Tuning a helical minibinder against a flavin reductase

The surface covered by this binder belongs to a flavin reductase family protein from Actinomycetes. It consists of beta strands bearing mostly hydrophobic side chains, bordered by loops that offer backbone groups, serine hydroxyls and aromatic rings. The binder, 63 residues long, lays two helices across it.

Target sequence: MSATVSDRWSGEFAHDLSNMLPADPHSVQVRAAFNQFPAAVGAVCALVDGERTGLIASSIAVGVSYDPPMVLFSVRKDSQTWPVLRRAPRIGISILSEHQGAVCQQLSARGRDRFQGLTTESGEAGAVFVQEAISWLDCSIAAVTEAGDHEVVVFRVHAVSVAESANPLIYHQTRFRILQATRDG

Starting binder: SEALRAMLANLQQKKAQLEQQFEQEAAQDNSPEAQEYYEEVRSEFDNMIAGVKKLIAEEEAQQ

This is the structural model for those sequences.
Amino acid sequence: MSATVSDRWSGEFAHDLSNMLPADPHSVQVRAAFNQFPAAVGAVCALVDGERTGLIASSIAVGVSYDPPMVLFSVRKDSQTWPVLRRAPRIGISILSEHQGAVCQQLSARGRDRFQGLTTESGEAGAVFVQEAISWLDCSIAAVTEAGDHEVVVFRVHAVSVAESANPLIYHQTRFRILQATRDG
Amino acid sequence: SEALRAMLANLQQKKAQLEQQFEQEAAQDNSPEAQEYYEEVRSEFDNMIAGVKKLIAEEEAQQ
């Protein structure tokens, strides 16, 4: 098993934890992360009790506040993952690229090892990030409230990394790519 | 607070932008899969808007 091909391709979208930048309201990187599609598919992940835990948010509302930088999502109250994930002091949000439909499908599936084969990075405070995403947001929970059978979570963004320009995973590209891959496979 | 109301306004504006984009895309792709996606995103934004409104109401009740 050689990683030569994977190493070549992963370099275009690779992030480095040491190169994450503090999320300043006026930073070019924050504005780049927040000015893309108004709603994005994100992997919301952290280490909890030493174990990678995560879920897919089908729409993360980025750029709902710039000062301080904040993002929102909603999650079902009956989620079995969210109660565990919310215990983490820091939560990593990876805004998935158009090429990561398979990652989205895998993290959404029921099962025990949803991170199998995924390259992730963990920060010192336990945020977990998925490699090759278009951006990484290192977050903490600022507020949680209820909306019917959902909870709505406000995240404060502390640091960001934005990779080279790529399109985010959205319904048009995700649905078509997933359907095409399923039919081809 | 003023910050929560700005957040609410931002969410409402983003929802309006998404609805306009969905209308344009529906002219190109009106499949059941696309419609399910549009409805999911609408529902998630409605939840987020309702949540922020509740935060505003809770804050005002404590003043």

All structures and outcomes here are computational predictions, and none was measured. At each step a script mutated the parent sequence, meaning the best design so far, and the variant was compared with it. Target residues are labelled as such, and all others are the binder's.

Step 1 combined E33W+E36Y+N47P in the second helix. Glu33 and Glu36 had only grazed target Arg175, while Asn47 rested against target His150. Predicted binding was far weaker, and the variant could not be placed reliably on the target. Proline lacks the backbone hydrogen that a helix needs, so Pro47 is a likely culprit, although the new aromatic residues may have contributed.

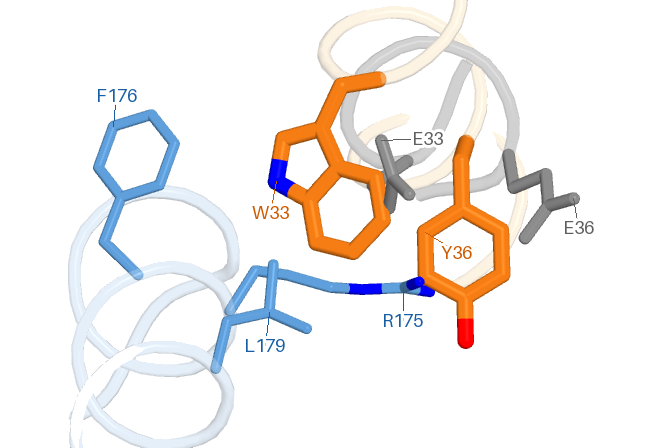
E33W+E36Y overlaid on the parent's pose near target Arg175, Phe176 and Leu179, with old side chains gray, new ones orange and target residues blue. Only one of the repeated predictions is pictured each time, with dashes for its possible hydrogen bonds; the description keeps to bonds found in a majority of the models.

Step 2 made E36N+Y38L+F45V+E58A. Phe45 had lain against target Ala39 and Ala61, whereas the other positions touched the target lightly or not at all. The variant was predicted to bind much worse, with no dependable binding mode. Valine probably cannot reach across the space that a phenyl ring fills above these small alanines.

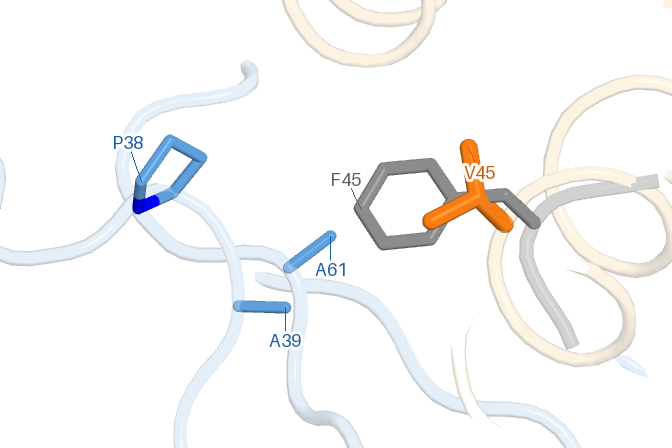
F45V overlaid on the parent's pose, with target Pro38, Ala39 and Ala61.

In step 3 the mutations were K14H+D29G+E33Q. Lys14 had hydrogen-bonded to the backbone of target Val62 and leaned on target Gly63, while Asp29 and Glu33 were peripheral. This set greatly underperformed in silico, leaving its position uncertain. Histidine is shorter and stiffer than lysine and may have missed the backbone bond.

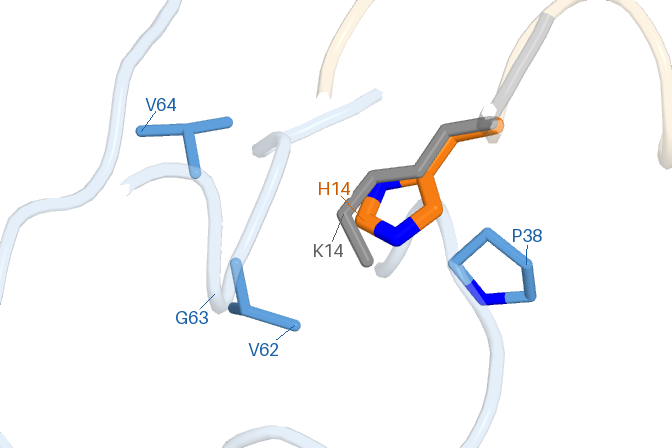
K14H overlaid on the parent's pose, with target Val62, Gly63 and Val64.

Step 4 introduced L11A+D29Y+N47D. Leu11 had contacted target Val64 and Leu72, Asp29 brushed target Phe176, and Asn47 met target His150. The combination was expected to reduce affinity sharply, and no credible complex emerged. Alanine could have left a hydrophobic gap, and Asp47 might have been repelled by nearby target Asp149.

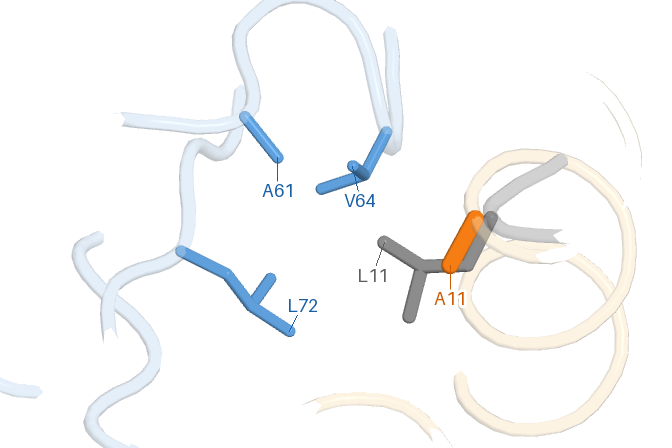
L11A overlaid on the parent's pose, with target Ala61, Val64 and Leu72.

Step 5 applied Q21M+Q24E+Q35R+E36Q. None of the three glutamines had a stable partner on the target, and Glu36 just reached target Arg175. Predicted binding was essentially unchanged, so the parent stayed. Met21 found target Phe37, but Leu11 lost target Leu72 and Lys14 lost target Gly63, perhaps offsetting the gain.

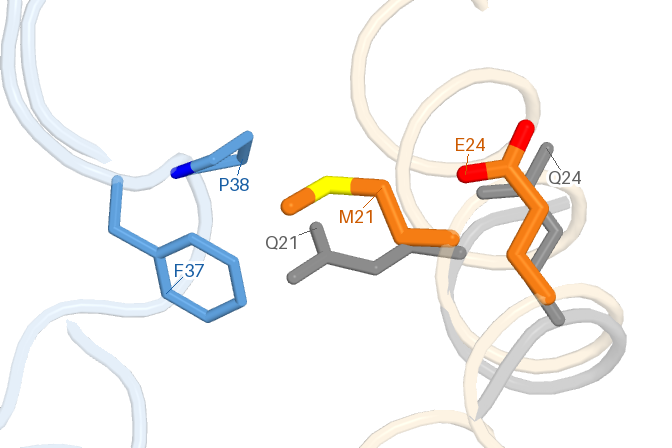
Q21M+Q24E, with target Phe37 and Pro38.

Step 6 brought L18D+E25I+Y37Q+A50Y. Leu18 had touched target Pro38, and Tyr37 lay against target Tyr171 while hydrogen-bonding to its backbone. Glu25 and Ala50 had little or no contact. The result was far weaker predicted binding and an unresolved placement. Putting a charge beside the target's proline and removing an aromatic contact were both plausible costs.

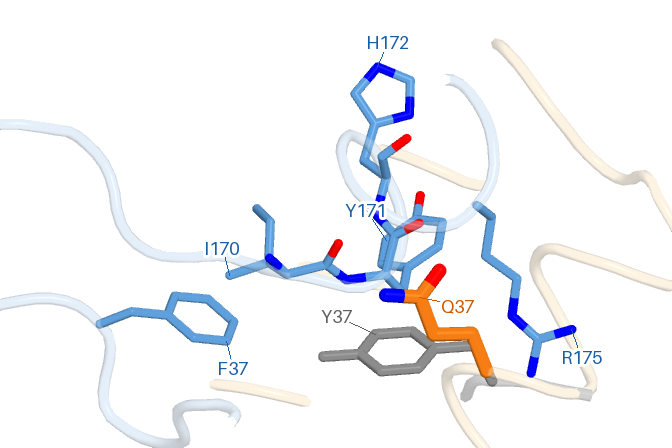
Y37Q overlaid on the parent's pose, with target Ile170, Tyr171 and His172.

Step 7 paired E44D+N47Y. Glu44 had hydrogen-bonded to target Ser58 and the backbone of target Ser59, and Asn47 touched only target His150. The pair was predicted to bind better and became the parent sequence. Asp44 bonded to both serines, while Tyr47 lay against target Ala147 and His150 and hydrogen-bonded to target Asp149. The shorter acid may fit the serines more closely, and tyrosine offers both a broad ring and a hydroxyl, but neither mutation was tested alone.

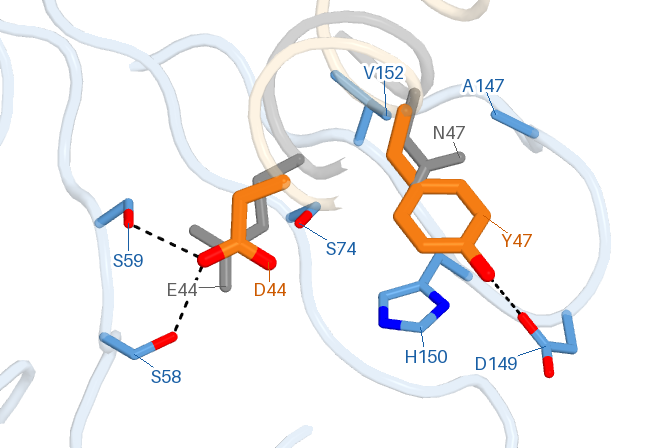
E44D+N47Y, with target Ser58, Ser59, Ala147, Asp149 and His150.

Step 8 tried K14E+E25L+Y37R+D44L. In the parent, Lys14 bonded to the backbone of target Val62, Tyr37 contacted target Ile170 and Tyr171, Asp44 held the target's serines, and Glu25 was free. Predicted binding fell steeply, and no trustworthy arrangement was found. Glutamate cannot donate a hydrogen bond to a backbone carbonyl and leucine cannot bond to serine, so several anchors probably went at once.

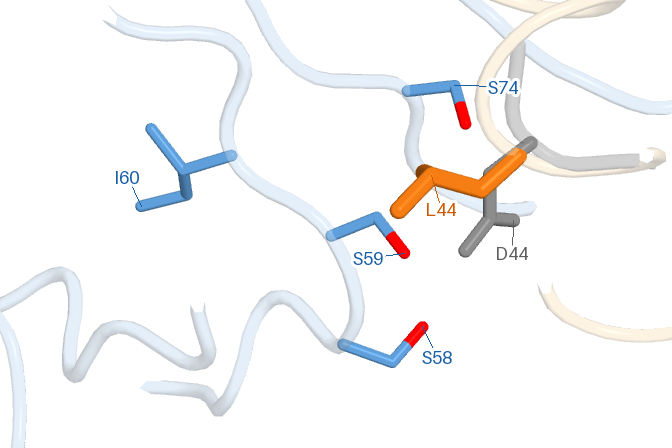
D44L overlaid on the parent's pose, with target Ser58, Ser59 and Ser74.

Step 9 tested A6G+N10Q+Q28H in the first helix. Asn10 had touched target Val64 and bonded to the backbone of target Gly63, while Ala6 and Gln28 had no lasting contacts. The variant performed about the same in silico and was not kept. Gln10 stayed against target Val64 without the hydrogen bond, suggesting that this bond mattered little. Gly6 skimmed the same valine, and His28 found no partner.

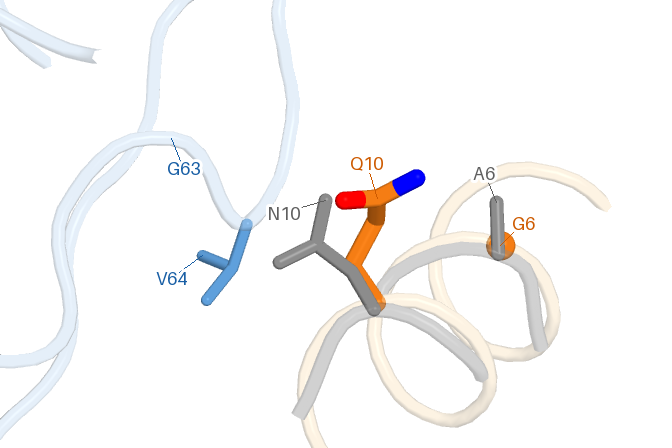
A6G+N10Q, with target Gly63 and Val64.

Step 10 made Q21E+Y37F+F45V+Y47R. Gln21 had been free, Tyr37 met target Ile170 and Tyr171, Phe45 covered target Ala39 and Ala61, and Tyr47 engaged target Ala147, Asp149 and His150. The variant was predicted to bind far worse. Phe37 kept the tyrosine's partners and added target His172, and Glu21 reached target Phe37. However, Val45 lost steady contact altogether and Arg47 retained only target His150, which makes those two mutations the likelier causes.

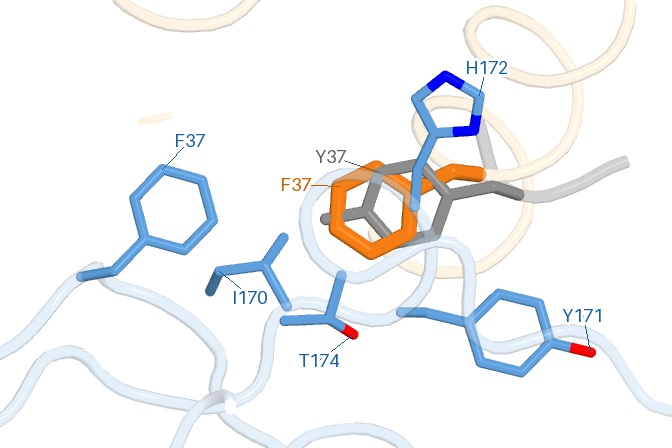
Y37F, with target Ile170, Tyr171 and His172.

Step 11 joined N10Q+Q21M, altering the asparagine beside target Gly63 and Val64 and a glutamine without a regular partner. Expected affinity hardly moved, and the parent was retained. Gln10 again gave up the backbone bond, while Met21 and Leu18 both reached target Phe37. The added contacts brought no evident net benefit.

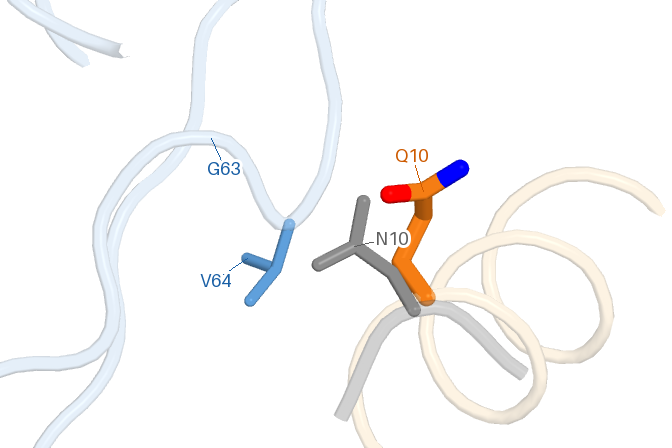
N10Q, with target Gly63 and Val64.

Step 12 combined N10Y+E25V+D44Q+L55Y. Asn10 had sat at target Val64, Glu25 was free, Asp44 bonded to target Ser58 and Ser59, and Leu55 rested on target Ala143 and Thr145. The variant underperformed badly in silico and had no well-defined position. The tyrosines may have been too bulky, and neutral glutamine may suit the serines less than an acid does.

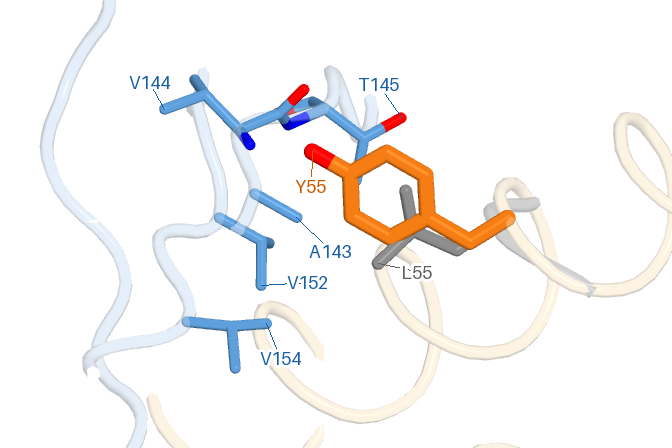
L55Y overlaid on the parent's pose, with target Ala143, Thr145 and Val154.

Step 13 introduced A3L+L11V+A34F+E40Q. Ala3 and Ala34 had no stable contacts, Leu11 touched target Val64, and Glu40 hydrogen-bonded to target Ser58 and Tyr171. Together the mutations were expected to enhance affinity, and all were carried forward. Leu3 reached target Pro68 and Met70, Val11 touched target Val64 and Leu72, and Val41 gained target Ala39. Phe34 had no steady partner, and Gln40 lost the glutamate's bonds. Wider hydrophobic coverage plausibly outweighed that loss.

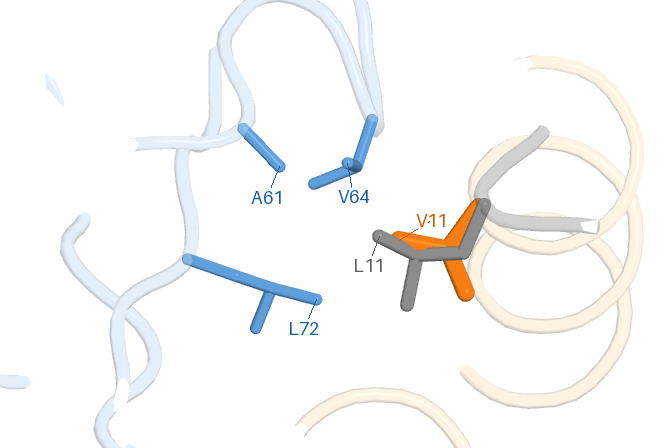
L11V, with target Ala61, Val64 and Leu72.

Step 14 paired Q21M+L55M. In this parent, Gln21 touched target Phe37 and bonded to the backbone of target Leu179, while Leu55 met target Ala143 and Thr145. Predicted binding was comparable, so neither mutation was adopted. Met21 traded the bond for contact with target Pro38, and Met55 extended to target Val154. Losses elsewhere, including a bond from Glu58 to target Thr145, may have cancelled the gains.

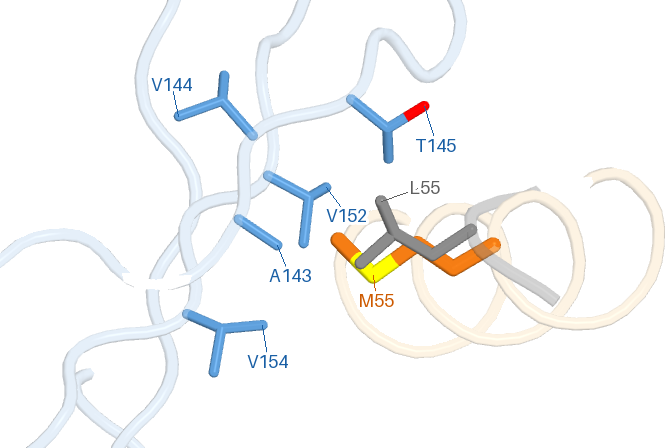
L55M, with target Ala143, Thr145 and Val154.

Step 15 applied K14W+V41Y. Lys14 had run along target Gly63 and Val64 while bonding to the backbone of target Val62, and Val41 touched target Ala39. Predicted binding was much weaker, with no convincing docked arrangement. Large rings at these positions probably crowded the interface, and tryptophan would struggle to reproduce the lysine's bond.

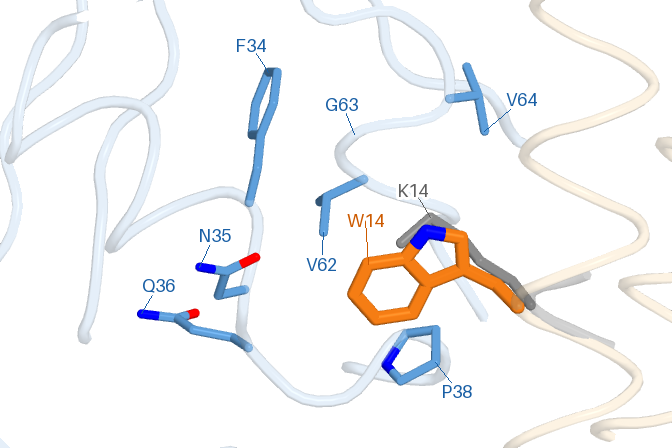
K14W overlaid on the parent's pose, with target Pro38, Val62, Gly63 and Val64.

Step 16 tried L3I+F45L+Y47M+V52T. Leu3 had contacted target Pro68 and Met70, Phe45 target Pro38 and Ala61, Tyr47 the target loop around Asp149, and Val52 target Leu72. These changes were expected to reduce affinity greatly, and the binder's placement became unreliable. Though they look conservative, they removed two rings and put a hydroxyl beside a hydrophobic residue, costs that may have added up.

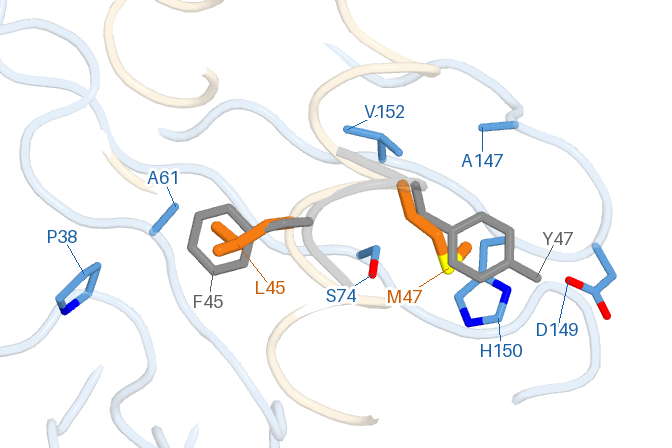
F45L+Y47M overlaid on the parent's pose, with target Pro38, Ala61, Asp149 and His150.

Step 17 made A6G+Q21M+Q28H. Ala6 had grazed target Val64, Gln21 contacted target Phe37 and the backbone of target Leu179, and Gln28 was free. The variant outperformed the parent in silico and replaced it. Met21 kept target Phe37 without the backbone bond, Gly6 remained marginal, and His28 now lay against target Arg177. That new contact may have helped. Yet each mutation had appeared earlier in variants with no net effect, so the benefit seems to depend on the combination or the parent, and the contacts do not fully explain it.

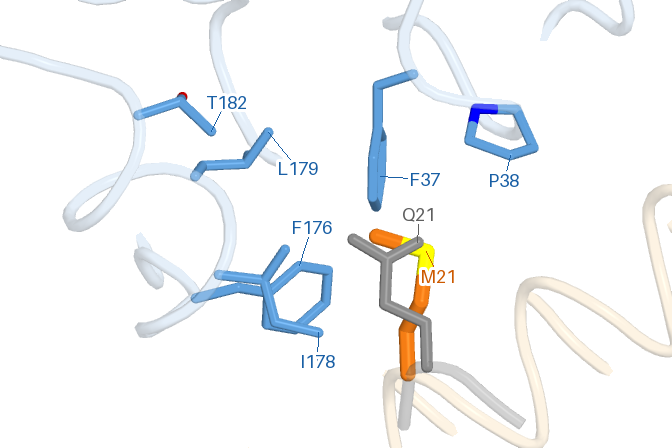
Q21M, with target Phe37, Pro38 and Leu179.

Step 18 tested L55V+E58K. Leu55 had spanned target Ala143 and Thr145, and Glu58 lightly touched that threonine. The pair was predicted to bind far worse. Val55 kept only target Thr145, and Lys58 made no lasting contact. Valine's shorter reach and poorer fit to a helix may have hurt, as may the charge reversal, but the lost contacts seem small for such a drop.

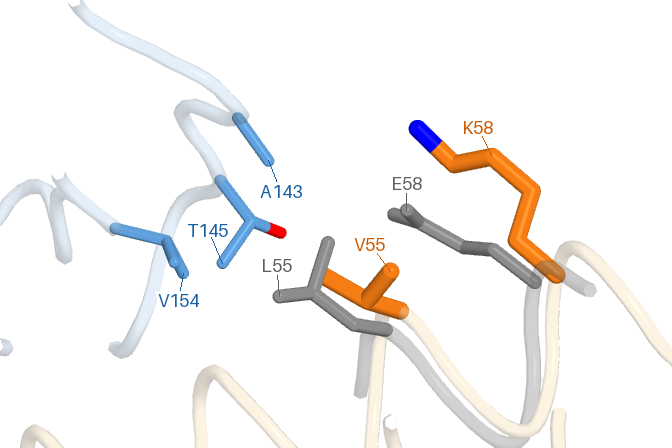
L55V+E58K, with target Ala143, Thr145 and Val154.

The best design overall came from step 17 and carried A3L+A6G+L11V+Q21M+Q28H+A34F+E40Q+E44D+N47Y. Its predicted binding was far stronger than that of the starting binder, and its interface was modelled with confidence.

Final binder: SELLRGMLANVQQKKAQLEQMFEQEAAHDNSPEFQEYYEQVRSDFDYMIAGVKKLIAEEEAQQ

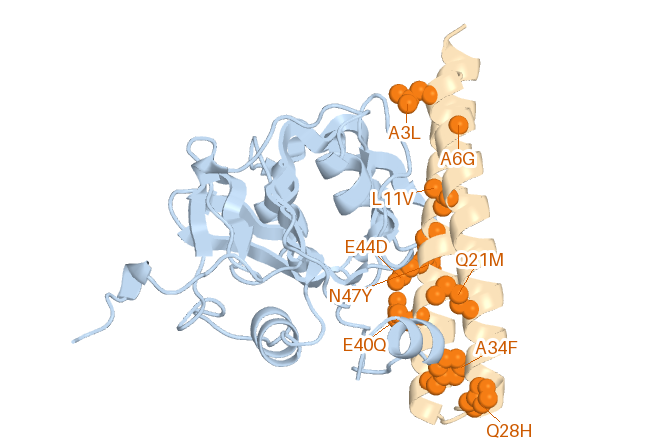
The whole final complex, with the target pale blue, the binder pale orange and side chains that differ from the start as orange spheres.

For this target, the predictions favored a continuous hydrophobic face. Leu3, Met7, Val11, Met48 and Val52 together covered target Val64, Pro68, Met70 and Leu72. Phe45 supplied a large ring over target Ala39 and Ala61, and position 55 suited leucine or methionine beside target Ala143 and Thr145. Leu18 and Met21 met target Phe37, while Phe22, Phe34 and Tyr37 gathered around target Phe176, with His28 against target Arg177.

The favored polar anchors were a long hydrogen-bond donor, Lys14, for the backbone of target Val62, a short acid, Asp44, for target Ser58 and Ser59, and Tyr47 for target Asp149 and His150. The hydrogen bonds at positions 10, 21 and 40 appeared dispensable.

The predictions argued against replacing Lys14, shrinking Phe45, removing the acid at 44 or the ring at 37 or 47, adding bulk at 41, and placing proline within a helix. Because every step changed several residues, these preferences are inferences from combinations.